Scientist: How does a binder grip a surface made mostly of loops, where prolines, glycines and exposed backbone lie between charged side chains? That is the problem at this site on a sulfurase from unclassified Euryarchaeota.

The target sequence, possibly one domain of the protein, is: MIDMSARVIGLFVSQGGVPKLPIDSLEVKKSGCFGDKQNDLKHHGGINKAVCILQNCIIEELQRKGHPITPGSTGENILIDGCEIGEICPGTIIKFEDLVIEITQDAPPCKTISESFKENQFNLISHKKYPNYTRWYGKVLQEGNITVDEKFELIS

The starting design, a helical minibinder, is: QREEEEDRRAIARIEREGAGMSSRRLPFFLHREYMRIYEAYLRRVRRERGRRPSAEDRRAFYNRPIAIAAERIQRRLRREEQ

Structure prediction before any mutation:
């Protein structure tokens, strides 16, 4: 089934760590995202953690609860909309126009993103503590360029 | 011209307000201020043009003084952390 509202609403990179700044397009290689520092850090990158994805509904909910989180402030490369919490899990394939990624695991939070949360509550995006309220790592099945507003589909 | 002057004032405010912040907090303060301005710009573009912002609209923002300054400041902060 294709979700016609499913689309990329933000893309982010940085020269190292968090927060990341918005860009309009992103070249994604099996080794990682062009322009993103993770290519230089082995524990941040690698084939199974080439890209970090977040669902925008998580940001919106946290903002409603008073958290200072902003798009890109937890280190995600791709911010998506149009998916329900729980639709993405390890093994999910996300197919963009050119880029194809497979979700590998949750991205556990750590204190480096604590300033995005009221009272440093960064465990609010811990999959272990709050199932599916998490960022996701992906590996690249097909390299490609993606742009903001690009549509995607989930394949299980 | 108007955007340039707005950006100059915003940059000065951000630097002034950020001067007393820790190296842990400052990058996130900068990011929040940047995103506030950027998202307000995008909302204005949508309202005025009756469509979602294009890649060209987004690139126009990245060429503004505020965007250039934010990238420059963030690079400086990363170097100081190392």

Colleague: Every structure and binding effect here is predicted from modelled interfaces, and none is measured. We compare each candidate with the baseline, the best design so far.

Scientist: The first candidate combines R25Q and R78H. Binder R25, in helix 2, rests against target E115, while R78, in helix 4, touches target G16 and hydrogen-bonds to its backbone. Does it gain or lose affinity?

Colleague: It gains predicted affinity, so both changes enter the baseline. Q25 only grazes E115, and H78 meets G16 without the hydrogen bond. Binder R24 now reaches E115, and F28 reaches target I113. Those contacts may help, but neither change can take the credit alone.

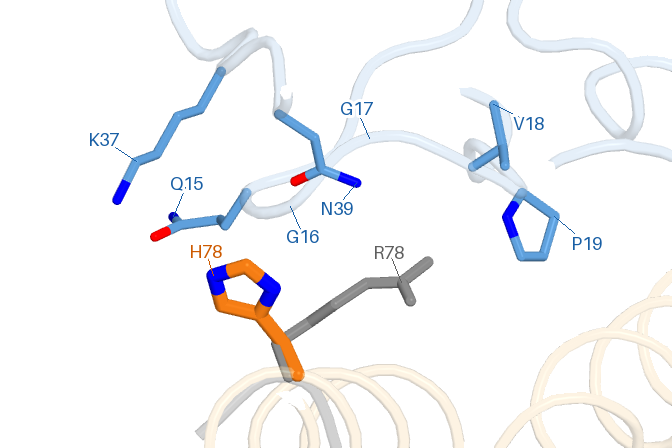
R78H near target Q15 and G16, with the old side chain in gray, the new one in orange and target residues in blue. Dashes in these pictures mark polar contacts in a single prediction; the text follows the consensus of the predictions, so the two can differ.

Scientist: Binder L42, in helix 2, has no lasting target contact. With L42R, would the complex be more or less stable?

Colleague: Much less stable, as modelled. R42 makes no lasting contact either. Binder Y62 loses its hydrogen bond to the target D24 backbone, and R75 meets target Q15. The leucine may support the binder's own fold, though the contacts don't settle that.

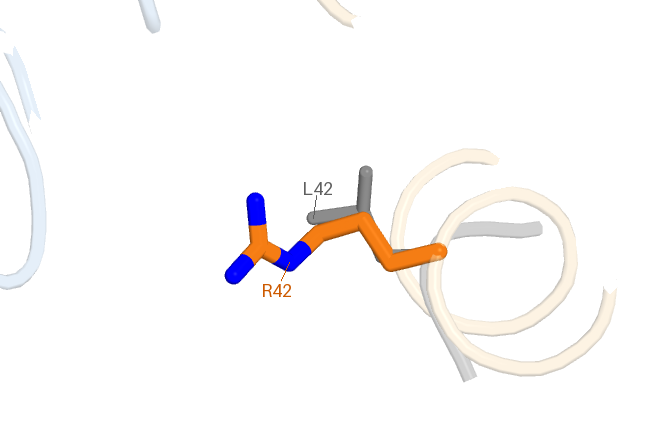
L42R, with no target residue close enough to draw.

Scientist: Binder F28 lies against target V18, P19, S73, I113 and E115, while E71, in helix 4, brushes target L21. How does F28W with E71M stack up?

Colleague: Far behind in predicted binding. Both new residues keep those partners, but binder R24, P27 and H31 lose touch with target E115, P19 and G72, respectively. The larger ring may displace its neighbours, although E71M could contribute.

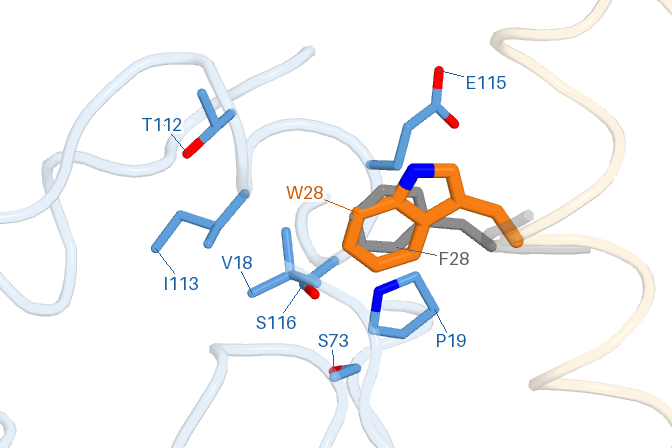
F28W among target V18, P19, S73, I113 and E115.

Scientist: Binder Y34, in helix 2, covers target L21 and P22. R52, in a loop, forms salt bridges with target D3 and D149, close to the like-charged R7. Is it true that Y34L with R52Y binds more poorly?

Colleague: Yes, far more poorly in the prediction. L34 only skims L21, and Y52 just brushes target M1. Losing either the ring's coverage or the salt bridges could explain it.

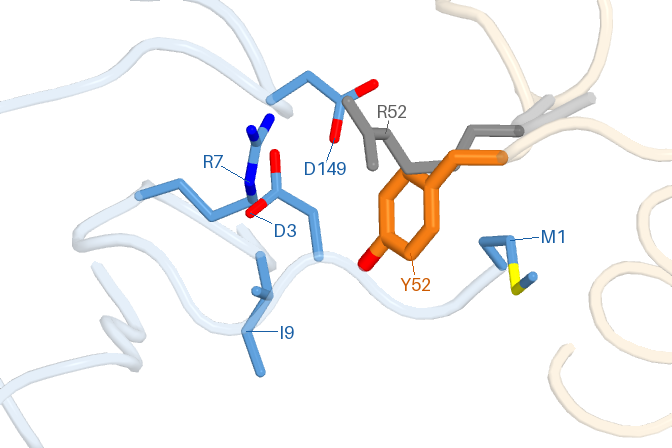
R52Y near target M1, D3, R7 and D149.

Scientist: Binder R24, in the loop before helix 2, leans on target E115. Should I worry that R24K wrecks binding?

Colleague: No, predicted binding is about the same, and the baseline keeps R24. K24 still meets E115 and adds a hydrogen bond to target S114. Either long, positive side chain seems to suit this spot.

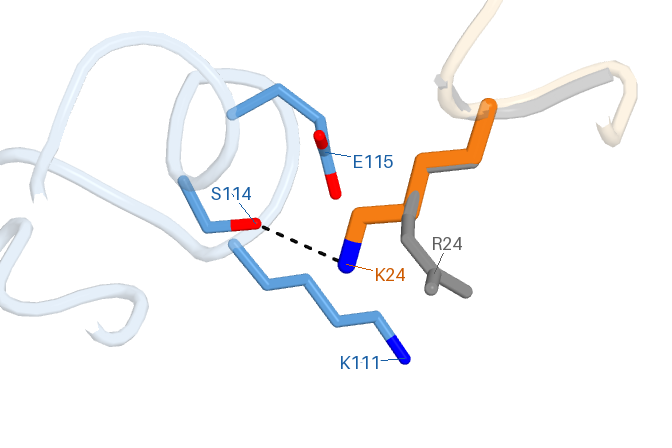
R24K beside target K111, S114 and E115.

Scientist: Binder H31 nestles against target P19, T70, G72 and S73, hydrogen-bonding to T70 and the backbones of K20 and P71. R46, also in helix 2, has no regular target partner. Does H31R with R46K gain or lose affinity?

Colleague: It loses a great deal of predicted affinity. R31 keeps the hydrogen bonds and K46 stays uninvolved, but binder F28 loses target V18, S73 and I113. Perhaps arginine is too long to sit there without disturbing F28, though the changes aren't separated.

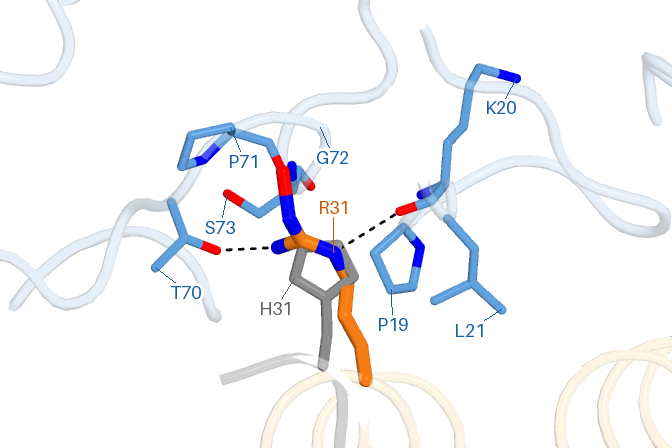
H31R among target P19, K20, T70, P71, G72 and S73.

Scientist: Y34S replaces the binder ring over target L21 and P22. Is the complex more or less stable?

Colleague: Less stable, by prediction. S34 holds neither residue. Binder P27 also leaves target P19, and H31 loses its K20 hydrogen bond and its close fit against T70. The ring probably helps seat this whole stretch of helix.

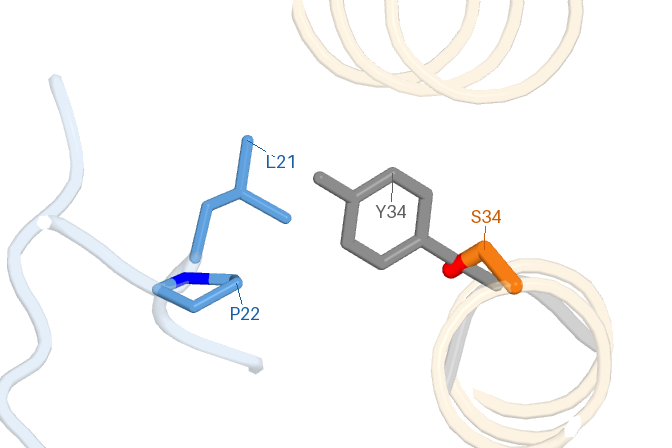
Y34S beside target L21 and P22.

Scientist: Binder H78 touches target G16. How does H78Q compare with the baseline?

Colleague: Roughly level in predicted binding, so H78 stays. Q78 touches G16 too, suggesting that this contact doesn't require a ring.

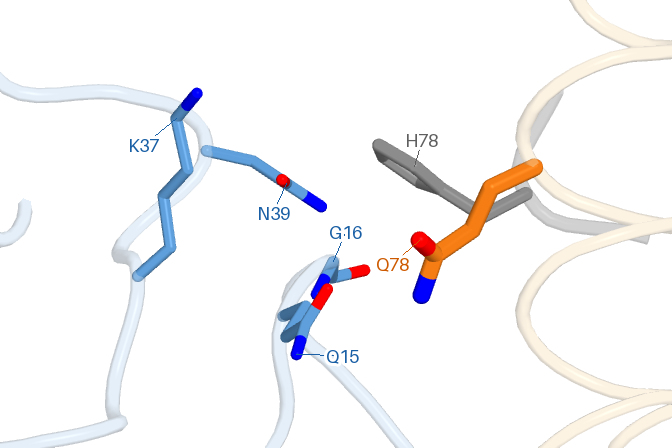
H78Q near target Q15 and G16.

Scientist: Now Y34F with E39N. Binder Y34 covers target L21 and P22, and E39, further along helix 2, grazes target P71. Am I right to suspect poorer binding?

Colleague: Yes, binding is predicted to weaken. F34 keeps both partners, but N39 drops away from the target, and binder Y62 loses P22. The missing hydroxyl, the missing charge or both could be responsible.

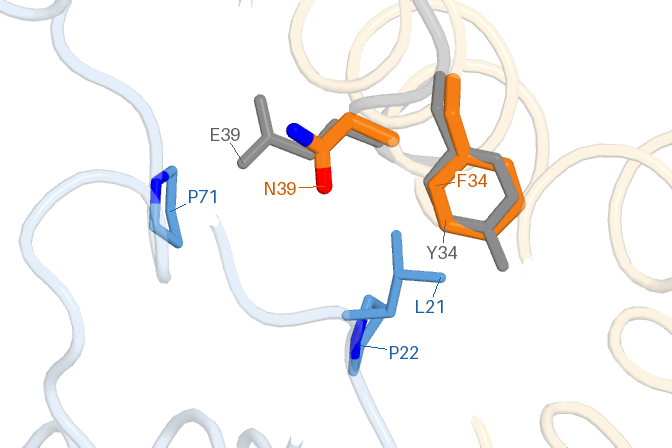
Y34F and E39N with target L21, P22 and P71.

Scientist: Binder F28 fills the patch around target V18, P19 and I113, and R59, in helix 3, forms a salt bridge with target D24. Should F28K with R59V worry me?

Colleague: Yes, predicted binding is far worse. The binder can't be placed reliably, so there are no new contacts to trust. Putting a charge on a largely nonpolar patch and removing a salt bridge are both plausible causes.

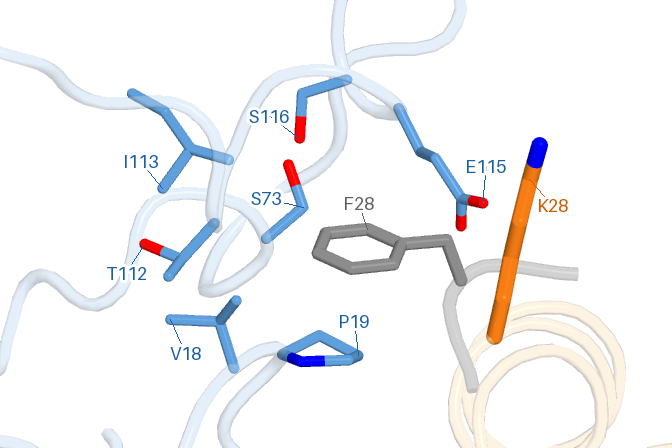
F28K with target V18, P19, S73, I113 and E115.

Scientist: With Y34R replacing the binder ring on target L21 and P22, is affinity gained or lost?

Colleague: Lost, in the prediction. R34 keeps P22 but gives up L21, and binder P27 and H31 loosen as they do with serine. A flexible, charged chain is probably a poor cover for these nonpolar residues.

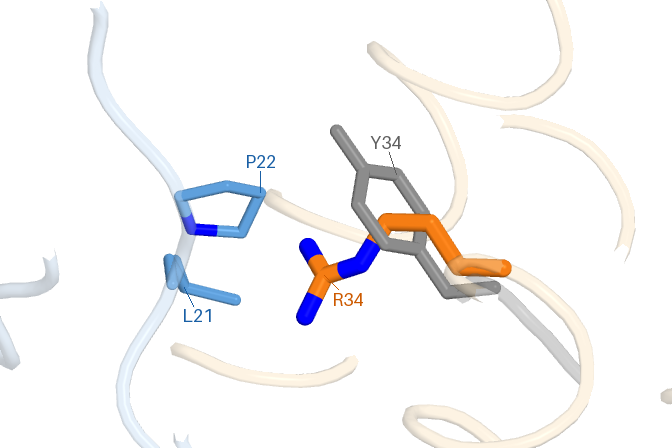
Y34R next to target L21 and P22.

Scientist: Binder R58, in helix 3, lies along target D24 and V148 and forms a salt bridge with D149. Would R58E make the complex more or less stable?

Colleague: The modelled complex is less stable. E58 still touches D24 and V148, but the bridge is gone. A negative charge between two aspartates is likely unfavorable.

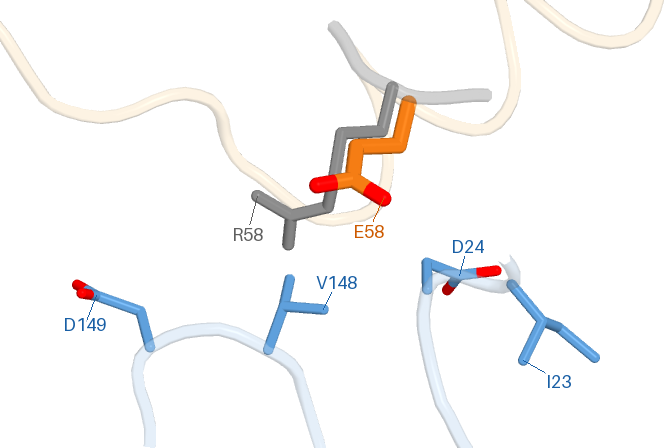
R58E near target D24, V148 and D149.

Scientist: In binder helix 2, R32 rests on target P68, while R46 stays clear of the target. Where does R32E with R46N stand?

Colleague: Behind the baseline in predicted binding. E32 only skims P68 and T70, and N46 remains unengaged. Binder R24 loses target E115, and F28 loses I113. The shorter, acidic residue at 32 may fit less well, but R46N could matter too.

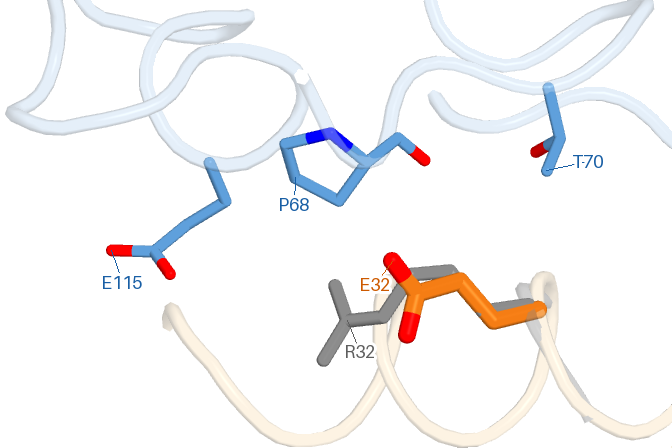
R32E near target P68, T70 and E115.

Scientist: Y34W enlarges the binder ring that meets target L21 and P22. Is it true that this binds more poorly?

Colleague: Yes, according to the prediction. W34 holds only P22, and binder F28 loses target I113. Shape seems to matter here, beyond simply being aromatic.

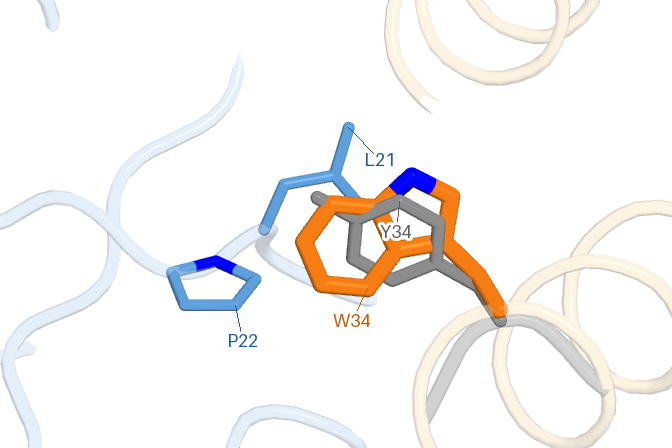
W34, from the change Y34W, with target L21 and P22.

Scientist: Binder P27, in helix 2, touches target P19, and Y34 spans L21 and P22. Could P27M with Y34F wreck binding?

Colleague: No, predicted binding is comparable, and the baseline stands. M27 brushes target V18 and P19, while F34 keeps both partners. Binder R52 loses its D149 salt bridge, and Y62 loses P22. Phenylalanine appears tolerable in this pairing, which casts some suspicion on E39N earlier, though Y34F never appears alone.

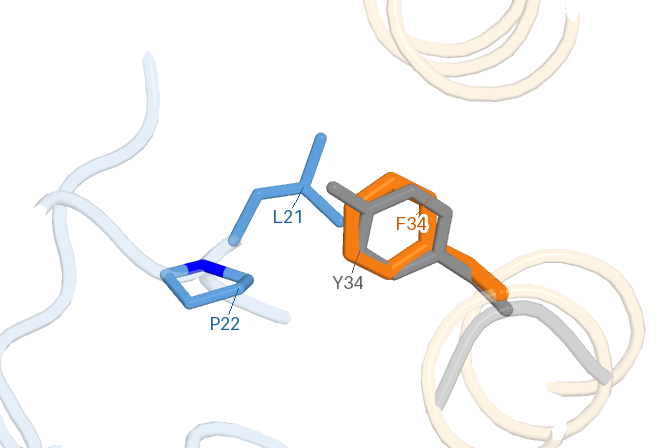
Y34F against target L21 and P22.

Scientist: Binder Q25 makes only glancing contact with target E115. Does Q25D gain or lose affinity?

Colleague: It is predicted to lose affinity. D25 brings a negative charge close to E115, and binder F28 slips off target I113. Repulsion is the likely reason.

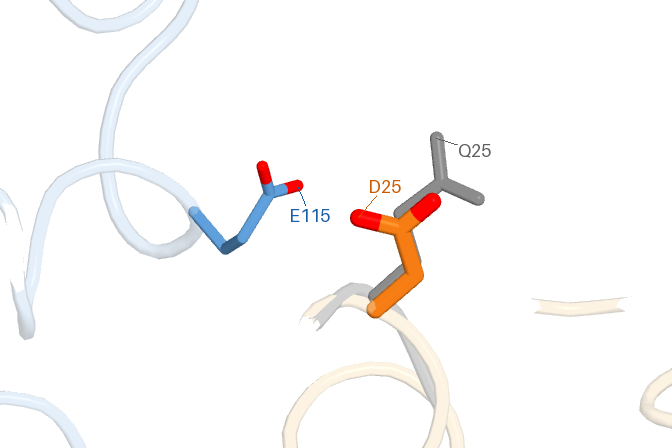
Q25D beside target E115.

Scientist: Binder Y62, in helix 3, sits against target P22 and I23 and hydrogen-bonds to the D24 backbone. With Y62F, is the complex more or less stable?

Colleague: More stable, as predicted, and Y62F joins the baseline. F62 lies against P22, I23 and D24, although the hydrogen bond goes, as does one from binder Q74 to the target P19 backbone. The ring may settle more closely without a hydroxyl to accommodate.

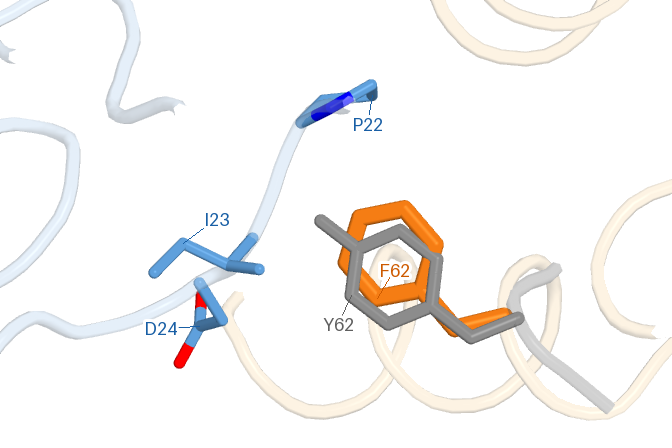
Y62F against target P22, I23 and D24.

Scientist: Binder Y34 still covers target L21 and P22. How does Y34M stack up against this baseline?

Colleague: Behind it in predicted binding. M34 touches only P22. Binder R24 now forms a salt bridge with target E115, but R52 loses its bridge to D149 and F62 loses D24. A nonpolar chain apparently can't replace the ring's reach across both residues.

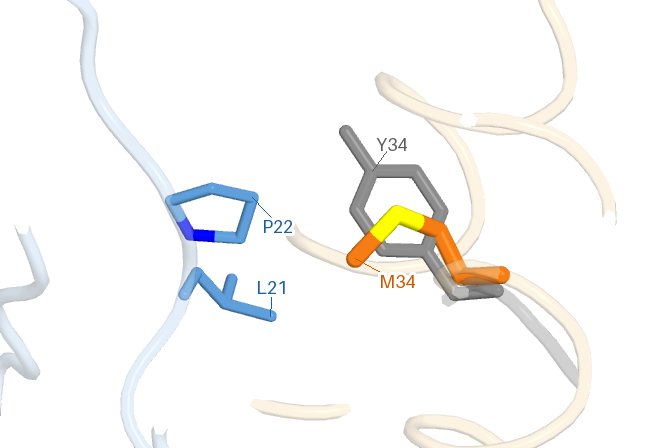
Y34M near target L21 and P22.

Scientist: Which design is best overall?

Colleague: The one carrying R25Q, Y62F and R78H. It is predicted to bind far better than the start, with a confidently modelled interface. Its sequence is: QREEEEDRRAIARIEREGAGMSSRQLPFFLHREYMRIYEAYLRRVRRERGRRPSAEDRRAFFNRPIAIAAERIQRRLHREEQ

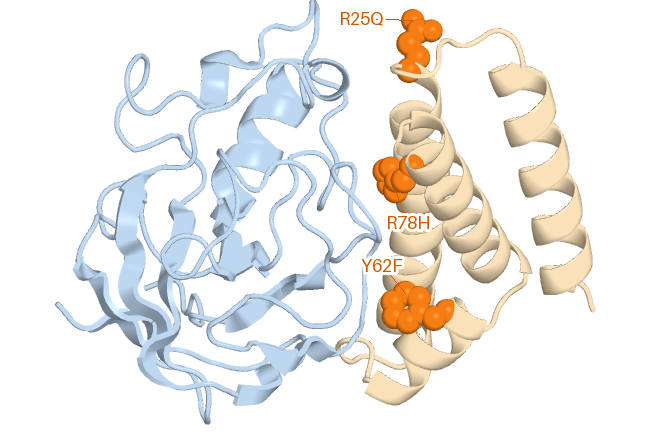
The whole final complex, with the target in pale blue, the binder in pale orange and the side chains that differ from the start as orange spheres.

Scientist: So what does this target want from a binder?

Colleague: The predictions favor well-fitted rings along its loops. Binder F28 covers target V18 and P19, while H31 hydrogen-bonds to T70 and nearby backbone, though both are only changed alongside other residues. Position 34 prefers tyrosine, or possibly phenylalanine, spanning target L21 and P22, and 62 prefers phenylalanine. Binder M35 and Y38 also meet P22 but are untested.

Around that core, the predictions favor arginine at binder 52, 58 and 59, near target D149 and D24, with only 58 varied alone. Position 24 accepts arginine or lysine, and 78 histidine or glutamine. They disfavor acids at 25 and 58, small, flexible or oversized residues at 34, and arginine at 42, even though that position makes no lasting target contact.